# Design review: a minibinder against a Sphingomonas CopG-family protein

The target is a ribbon-helix-helix protein of the CopG family from Sphingomonas, and the sequence used here may be a single domain of it.

Target sequence: MDTVDLPRGGGSQAISTKLDPEQLARFELAVASSGLSRAAFIRAAVLREMVVLRPYEPLMAQGLATLAAFRAAVRSGRAVDDALVHRLELLVGELHLLAEIELR

The site is a mostly helical surface, rich in leucine and valine, with aromatic and charged side chains alongside. The binder is a 93-residue miniprotein that meets it through helices 1 and 3.

Starting binder sequence: SFEALSPDHQDNLTQLMEIVEEEKEILASLKNPSPEDVEKVNAFIKEFEDNAKEILENDELTDKQIKDKNTEMLISFLKIMFILIAEIEAERA

Predicted complex (target, then binder):
């Protein structure tokens, strides 16, 4: 099953997307755990993401500071430590969420 | 135009432009980087340059549109740093 259908009718429009088998298995488990229909689960998840606030200014400042720390380590010949690598991984994840969600 | 940007947007773009130049210098300093990694880094740099050009040339971009482009540029740079870290460590091994 590569496609998840969204509800139709009542002055609304349907939107669809495709999930690969691993994504679909995780989706089906989450739906079953929620007690909601597939359509209700999708709607709730979308609306929740729309209200999640991801403050742009702190994330941008943190990202620029992290890049500056990395560049300083490289320029000085110092090893890049695991804490810096972990910050990069977390920031990429946070910035992807920001890019997918409209924030005010 | 640069002068049409708010002070915050000017500061962010200036920092991002400085970062891309340093990342190019780091890439150029590698002795024998994998061709795949070079291609990926160059693709991310091109994405940055396209976004920066749009910010500089399209004075009708909204504050949100500029923020979205800055976020995409920062993501690209973080991904470049992952690649460069791995290449630097491989050279030192």
């Amino acid at each position: 099953m590569d496609t998840v259908d969204l509800p139709r009718g009542g002055g609304s429009q349907a939107i669809s997307t495709k999930l690969d088998p691993e994504q679909l298995a995780r989706f089906e488990l989450a739906v079953a755990s929620s007690g909601l229909s597939r359509a209700a689960f999708i709607r709730a998840a979308v609306l929740r993401e729309m209200v999640v606030l991801r403050p742009y200014e702190p994330l941008m400042a943190q990202g620029l500071a992290t890049l500056a720390a990395f560049r300083a380590a490289v320029r000085s010949g110092r090893a890049v430590d695991d804490a810096l690598v972990h910050r990069l991984e977390l920031l990429v994840g946070e910035l992807h969420l920001l890019a997918e969600i409209e924030l005010r | 135009s640069f002068e049409a940007l708010s002070p915050d947007h000017q500061d962010n773009l200036t920092q991002l432009m400085e970062i891309v130049e340093e990342e190019k210098e780091i890439l150029a300093s590698l002795k024998n980087p994998s061709p795949e990694d070079v291609e990926k880094v160059n693709a991310f740099i091109k994405e940055f340059e396209d976004n920066a050009k749009e910010i500089l040339e399209n004075d009708e971009l909204t504050d949100k549109q500029i923020k979205d482009k800055n976020t995409e540029m920062l993501i690209s740079f973080l991904k470049i740093m992952f690649i460069l870290i791995a290449e630097i460590e491989a050279e030192r091994a």

All structures and binding outcomes here are computed predictions, and none comes from an experiment. Each candidate makes one change to the running best, which at first is the starting binder, and is compared with it.

## Lys67→Thr

The Lys67→Thr variant is one to drop: it is predicted to bind the target worse. On binder helix 3, Lys67 lies against target Tyr56 and forms a salt bridge with target Glu57. The threonine candidate cannot be placed on the target with confidence, so its contacts are unknown. A short, branched side chain may lack the reach to cover Tyr56.

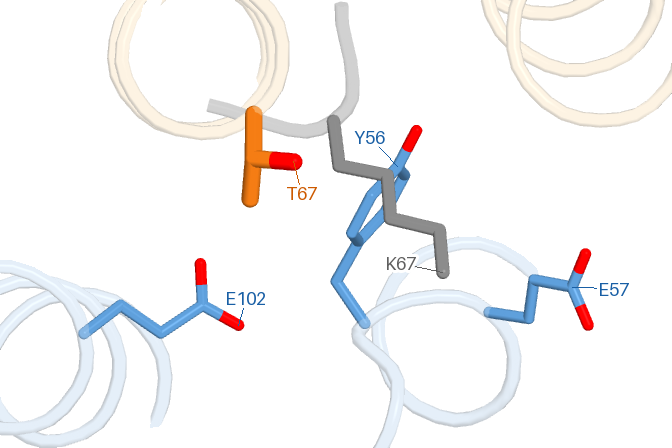
Lys67→Thr, with the old side chain in gray, the new one in orange, and target Tyr56, Glu57 and Glu102 in blue. The close-ups each come from a single predicted structure, whose polar contacts are dashed; the discussion ignores those that don't recur across predictions.

## Met81→Ala

Met81→Ala leaves the design a far stronger binder in the prediction, and the change is carried forward. Methionine at this helix 3 position touches target Leu67, Phe70 and Leu88. Alanine keeps the latter two, and binder Leu84 now reaches Phe70 as well, although binder Ile19 and Leu74 lose target Arg71 and Leu67, respectively. A plausible reading is that methionine crowds this spot, while a methyl group lets the helix settle against the hydrophobic surface.

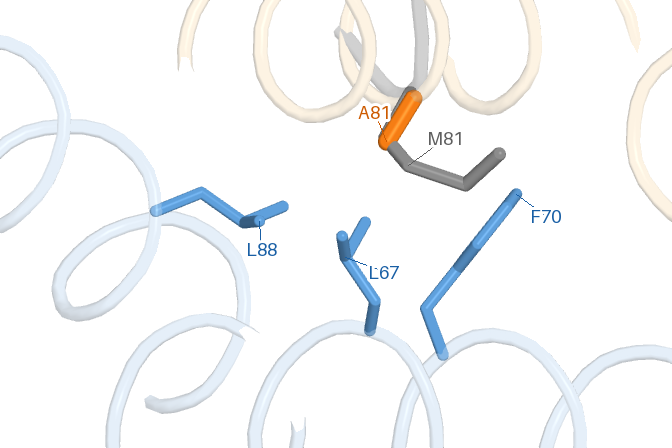
Met81→Ala beside target Leu67, Phe70 and Leu88.

## Lys64→Arg

In the model, Lys64→Arg renders the binder no more or less sticky toward the target. The helix 3 lysine donates a hydrogen bond to the backbone of target Glu102, whereas arginine forms a salt bridge with that residue. One polar link appears to be worth about as much as the other, and Lys64 stays.

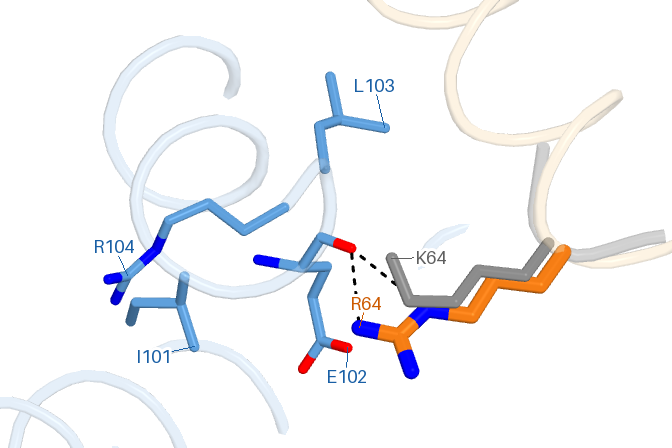
Lys64→Arg near target Ile101, Glu102, Leu103 and Arg104.

## Leu78→Val

The Leu78→Val variant brings no predicted gain or loss, so leucine remains. From helix 3, Leu78 rests on target Leu67, Leu91 and Val92; valine keeps the first two and exchanges Val92 for Leu88. Some nearby contacts lapse, including a hydrogen bond from binder Lys79 to target His96. This nonpolar patch seems to accept either aliphatic side chain.

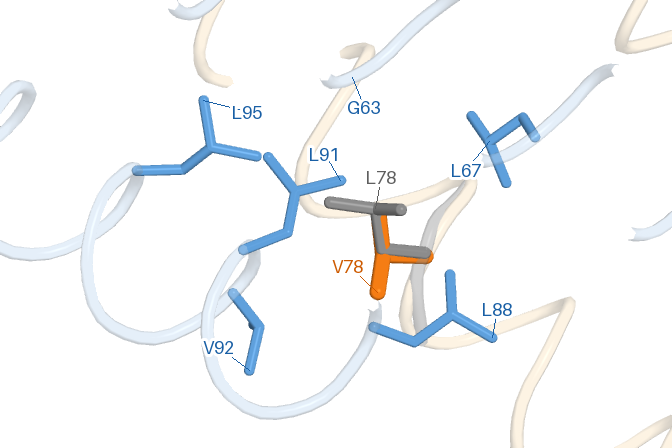
Leu78→Val among target Gly63, Leu67, Leu88, Leu91, Val92 and Leu95.

## Lys67→Met

Lys67→Met leaves predicted binding equally good and is not adopted. Methionine gives up the salt bridge to target Glu57 but still lies against target Tyr56. Taken with the threonine result, this suggests that the long nonpolar stem of lysine matters more here than its charge.

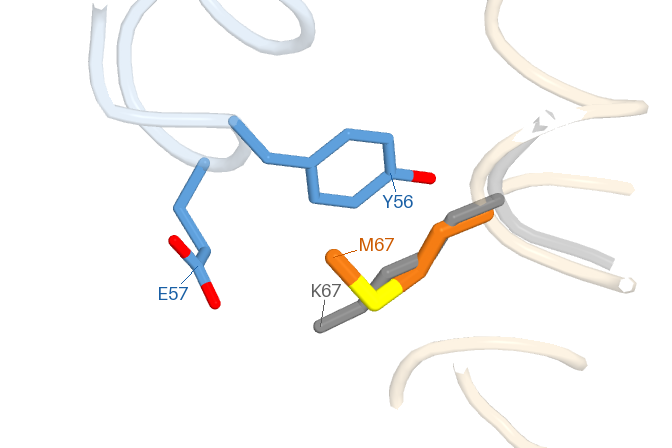
Lys67→Met beside target Tyr56 and Glu57.

## Leu16→Pro

Leu16→Pro is predicted to render the binder far less sticky toward the target, and it is rejected. Leu16, in binder helix 1, only grazes target Leu64, and the proline candidate yields no reliable bound arrangement. So slight a contact is unlikely to explain so large a loss. Proline lacks the backbone hydrogen-bond donor that a helix needs, so damage to the binder's own fold is the likelier cause.

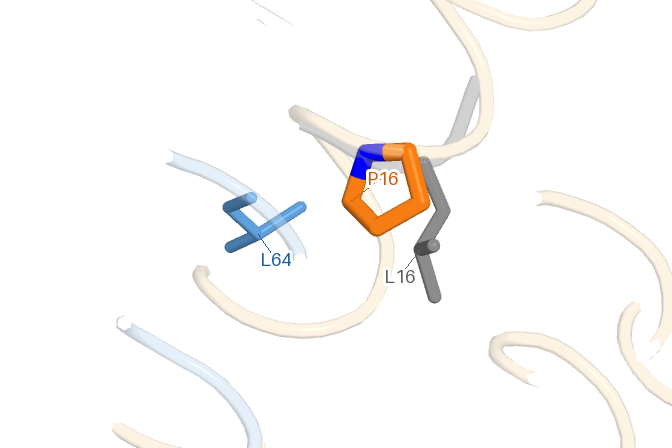
Leu16→Pro next to target Leu64.

## Phe82→Leu

The Phe82→Leu variant is a keeper: it is predicted to bind the target far better, and Leu82 joins Ala81 in the running best. Both side chains contact target Leu88 and Glu89 from helix 3, and the one addition is binder Lys79 meeting target Val92. The contacts alone do not explain a gain this large. Leucine may simply fit between the helices more easily than a rigid aromatic ring.

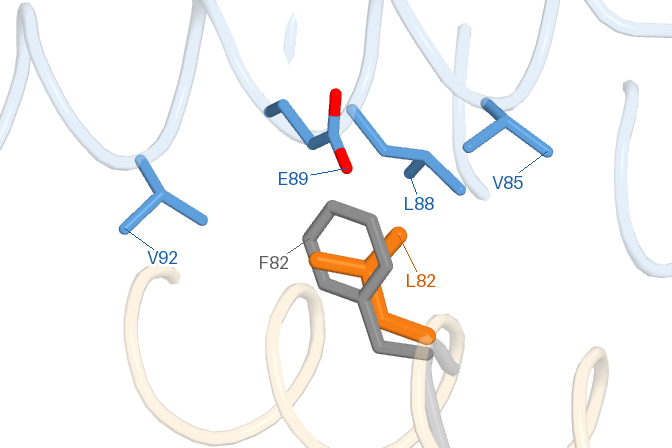
Phe82→Leu among target Val85, Leu88, Glu89 and Val92.

## Leu84→Lys

Leu84→Lys leaves the design a far weaker binder in the model, so Leu84 is retained. Lysine still reaches target Phe70 from helix 3, as leucine does, but the surrounding interface shifts. Binder Ile26 loses target Phe70 and Val74, and binder Lys79 loses target Val92. New contacts from binder Ile19, Glu22 and Phe77 do not compensate. The charge probably disturbs the hydrophobic cluster where both binder helices meet Phe70.

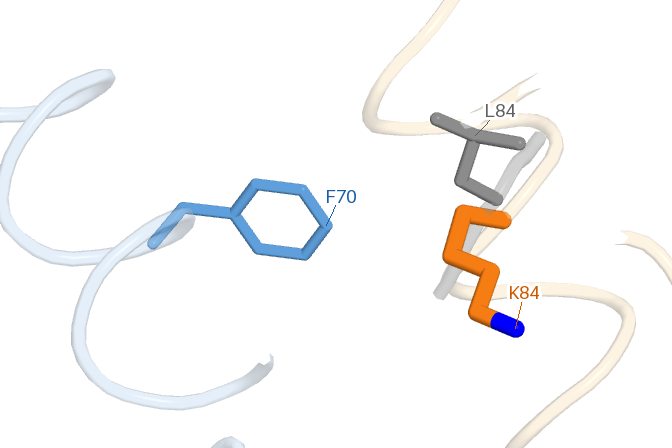
Leu84→Lys against target Phe70.

## Asp8→Arg

As computed, Asp8→Arg makes the binder neither more nor less sticky. Asp8 on helix 1 sits near the like charge of target Glu57, while arginine lies against that glutamate and forms a salt bridge. The pairing looks attractive, but an exposed ion pair competes with water and may be worth little. The running best keeps Asp8.

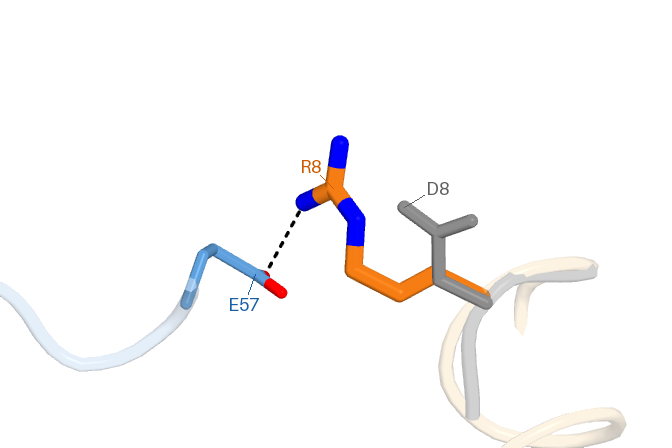
Asp8→Arg near target Glu57.

## Asp68→Lys

The Asp68→Lys variant is one to keep, with better predicted binding. Asp68 on helix 3 holds a negative charge close to target Glu102. Lysine removes that mismatch and rests on target Leu103, which binder Lys64 and Lys67 now touch too. Farther along, binder Arg92 meets target Gly77.

Some contacts go, including a salt bridge from binder Lys64 to target Glu102 and the hydrogen bond from binder Lys79 to target His96. Reduced repulsion and the gathering of lysine stems around Leu103 may both contribute to the net gain. The running best now carries Ala81, Leu82 and Lys68.

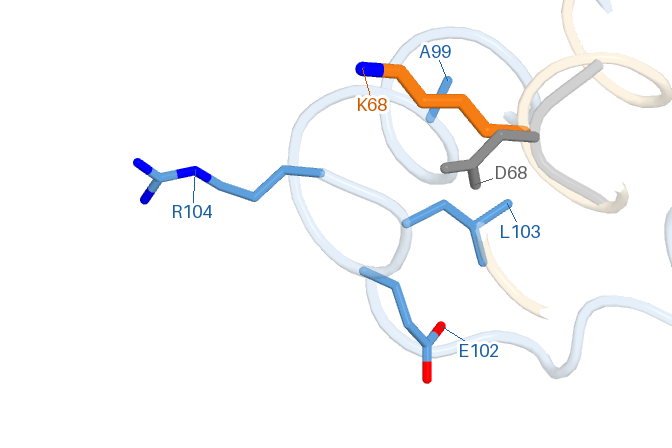
Asp68→Lys near target Ala99, Glu102, Leu103 and Arg104.

## Asn70→Leu

Asn70→Leu leaves the design an equally good binder by prediction and is set aside. The helix 3 asparagine lies against target Tyr56 and hydrogen-bonds to it, whereas leucine only brushes target Tyr56 and Met60. On helix 1, binder Asn12 picks up target Met60, and binder Gln15 and Leu16 pick up target Leu64. These additions may offset the lost hydrogen bond and the release of binder Arg92 from target Gly77.

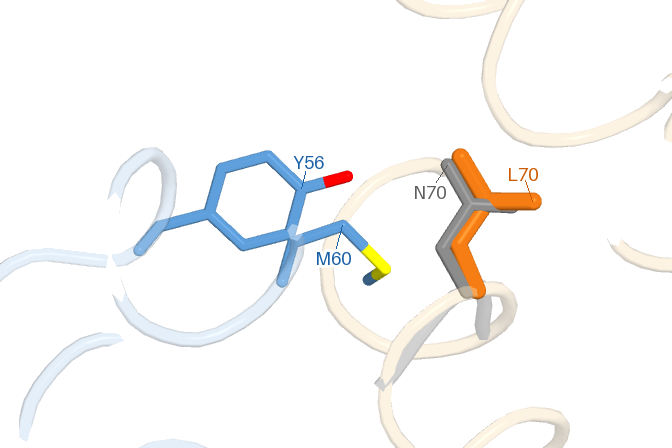
Asn70→Leu beside target Tyr56 and Met60.

## Ile85→Arg

Ile85→Arg renders the modelled binder no more or less sticky, and Ile85 stays. Isoleucine covers target Phe70, Val80 and Val85 from helix 3. Arginine keeps both valines, hydrogen-bonds to the Val80 backbone and forms a salt bridge with target Asp82. However, Phe70 loses contact with this position and with binder Ile26 and Leu84, so the polar gains may be cancelled by poorer hydrophobic packing.

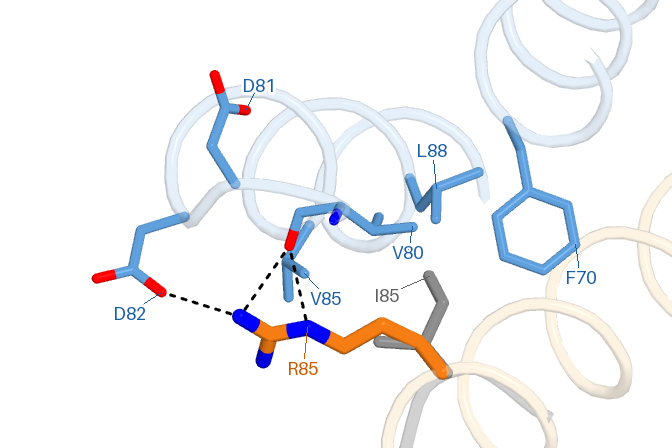
Ile85→Arg among target Phe70, Val80, Asp82 and Val85.

## Glu23→Leu

The Glu23→Leu variant shows neither gain nor loss in predicted binding and is not carried forward. Glu23 on helix 1 skims target Leu67 and Phe70, and leucine skims only Phe70. Contacts elsewhere shift in both directions. The position seems too peripheral for leucine to bury much surface.

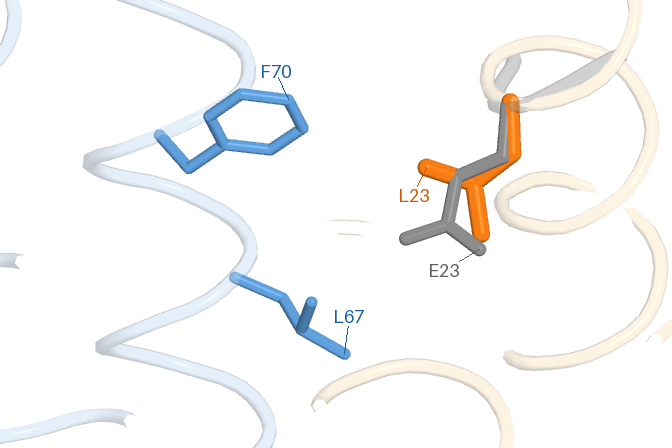
Glu23→Leu near target Leu67 and Phe70.

## Lys67→Tyr

Lys67→Tyr leaves expected binding about as strong as before, so lysine remains. In the running best, Lys67 touches target Tyr56 and Leu103. Tyrosine keeps both and adds target Leu53, while binder Lys64 gains a salt bridge to target Glu49. As with methionine, a side chain large enough to reach Tyr56 appears sufficient.

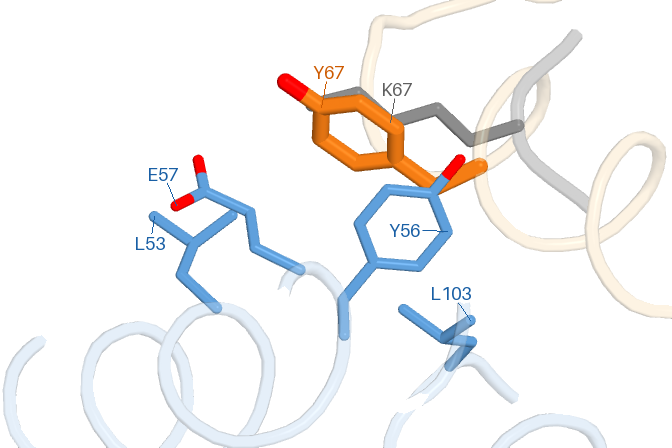
Lys67→Tyr among target Leu53, Tyr56, Glu57 and Leu103.

## Glu22→Lys

Glu22→Lys makes no real difference to the binder's predicted stickiness and is not adopted. Glutamate on helix 1 lies along target Arg71 and forms a salt bridge with it; lysine keeps the contact but loses the bridge. That even a charge reversal is tolerated suggests the ion pair contributes little.

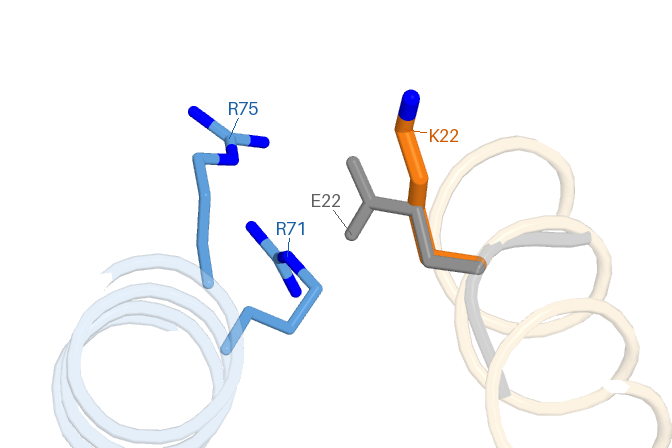
Glu22→Lys beside target Arg71 and Arg75.

## Asn70→Met

The Asn70→Met variant is computed to bind no better and no worse, and Asn70 stays. Methionine forfeits the hydrogen bond to target Tyr56 but lies against both that ring and target Met60. Binder Asn12, Gln15 and Leu16 gain the same contacts as in the leucine candidate. Added packing again seems able to replace the hydrogen bond without improving on it.

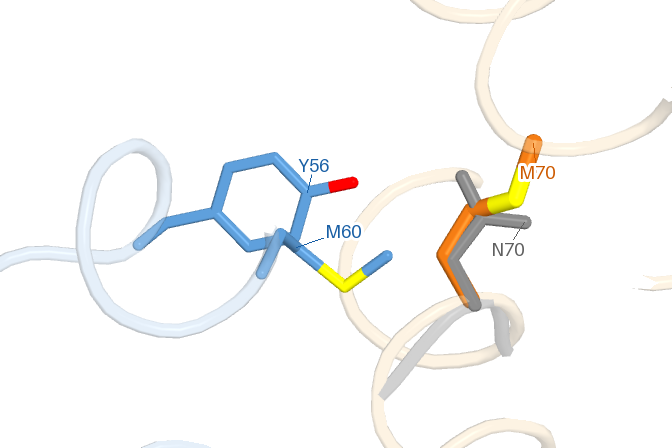
Asn70→Met beside target Tyr56 and Met60.

## Arg92→Val

Arg92→Val leaves the design an equally good binder in the model, and the running best is unchanged. Near the end of helix 3, arginine touches target Gly77 and hydrogen-bonds to the backbone of target Gly77 and Arg78. Valine makes no lasting contact. Meanwhile binder Ile88 loses target Val74, and binder Lys79 regains its hydrogen bond to target His96. The links to this target loop appear dispensable, perhaps because they are exposed and mobile.

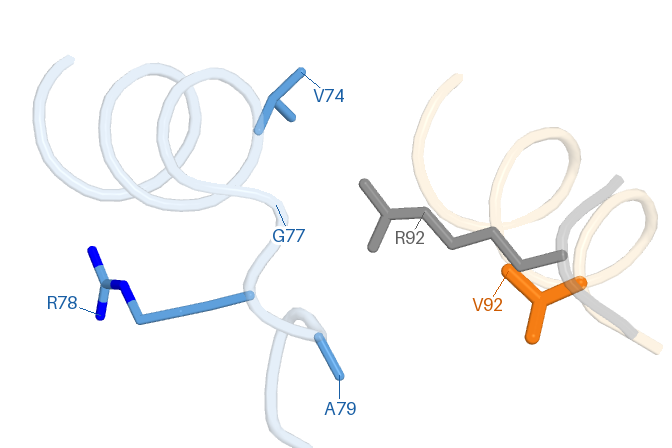
Arg92→Val near target Val74, Gly77, Arg78 and Ala79.

## Glu23→Lys

Glu23→Lys is predicted to render the binder about as sticky as before, so Glu23 is kept. Lysine rests on target Phe70, which glutamate only skims. Binder Phe77 gains target Leu67, while binder Asn70 loses its packing against target Tyr56. With acidic, basic and nonpolar residues faring alike, position 23 seems to have little influence.

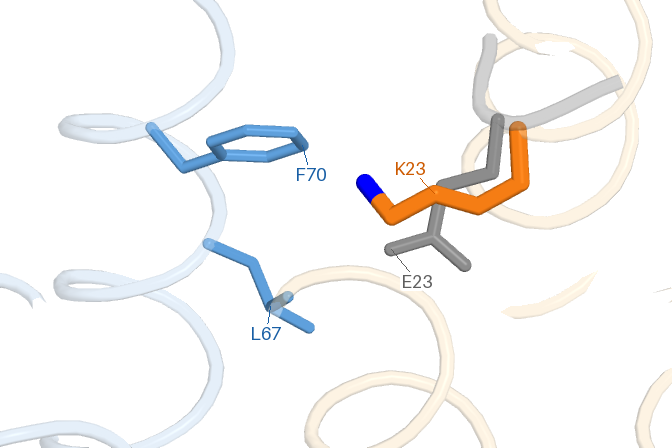
Glu23→Lys near target Leu67 and Phe70.

## Asp68→Lys + Met81→Ala + Phe82→Leu

The best design overall combines these three helix 3 changes. It is predicted to bind far better than the starting binder, and its interface is modelled with confidence.

Final binder sequence: SFEALSPDHQDNLTQLMEIVEEEKEILASLKNPSPEDVEKVNAFIKEFEDNAKEILENDELTDKQIKKKNTEMLISFLKIALILIAEIEAERA

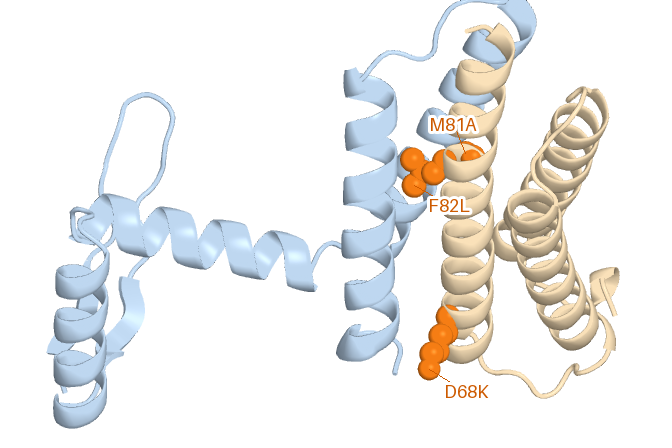
The whole final complex, with the target in pale blue, the binder in pale orange, and the side chains from Asp68→Lys + Met81→Ala + Phe82→Leu as orange spheres.

## What this target wants from a binder

The predictions favor a long helix with a closely fitting hydrophobic face. Binder Thr71, Leu74, Ile75 and Leu78 together cover the surface around target Met60, Leu67, Leu91, Val92 and Leu95. Beside target Leu88, less bulk is preferred: alanine over methionine at binder position 81, and leucine over phenylalanine at 82. Around target Phe70 and Val74, binder Ile26, Leu84, Ile85 and Ile88 form a nonpolar cluster, though arginine is tolerated at 85, where it finds polar partners.

Near target Glu102 and Leu103, the models prefer lysine to aspartate at binder position 68. Binder position 67 appears to need enough length to reach target Tyr56, with lysine, methionine and tyrosine all serving. The changes tried at binder positions 8, 22, 23, 64, 70, 78 and 92 leave predicted affinity about level, and an added salt bridge is no assurance of a gain. The choices to avoid are threonine at binder position 67 and, above all, lysine at 84 and proline at 16 within helix 1.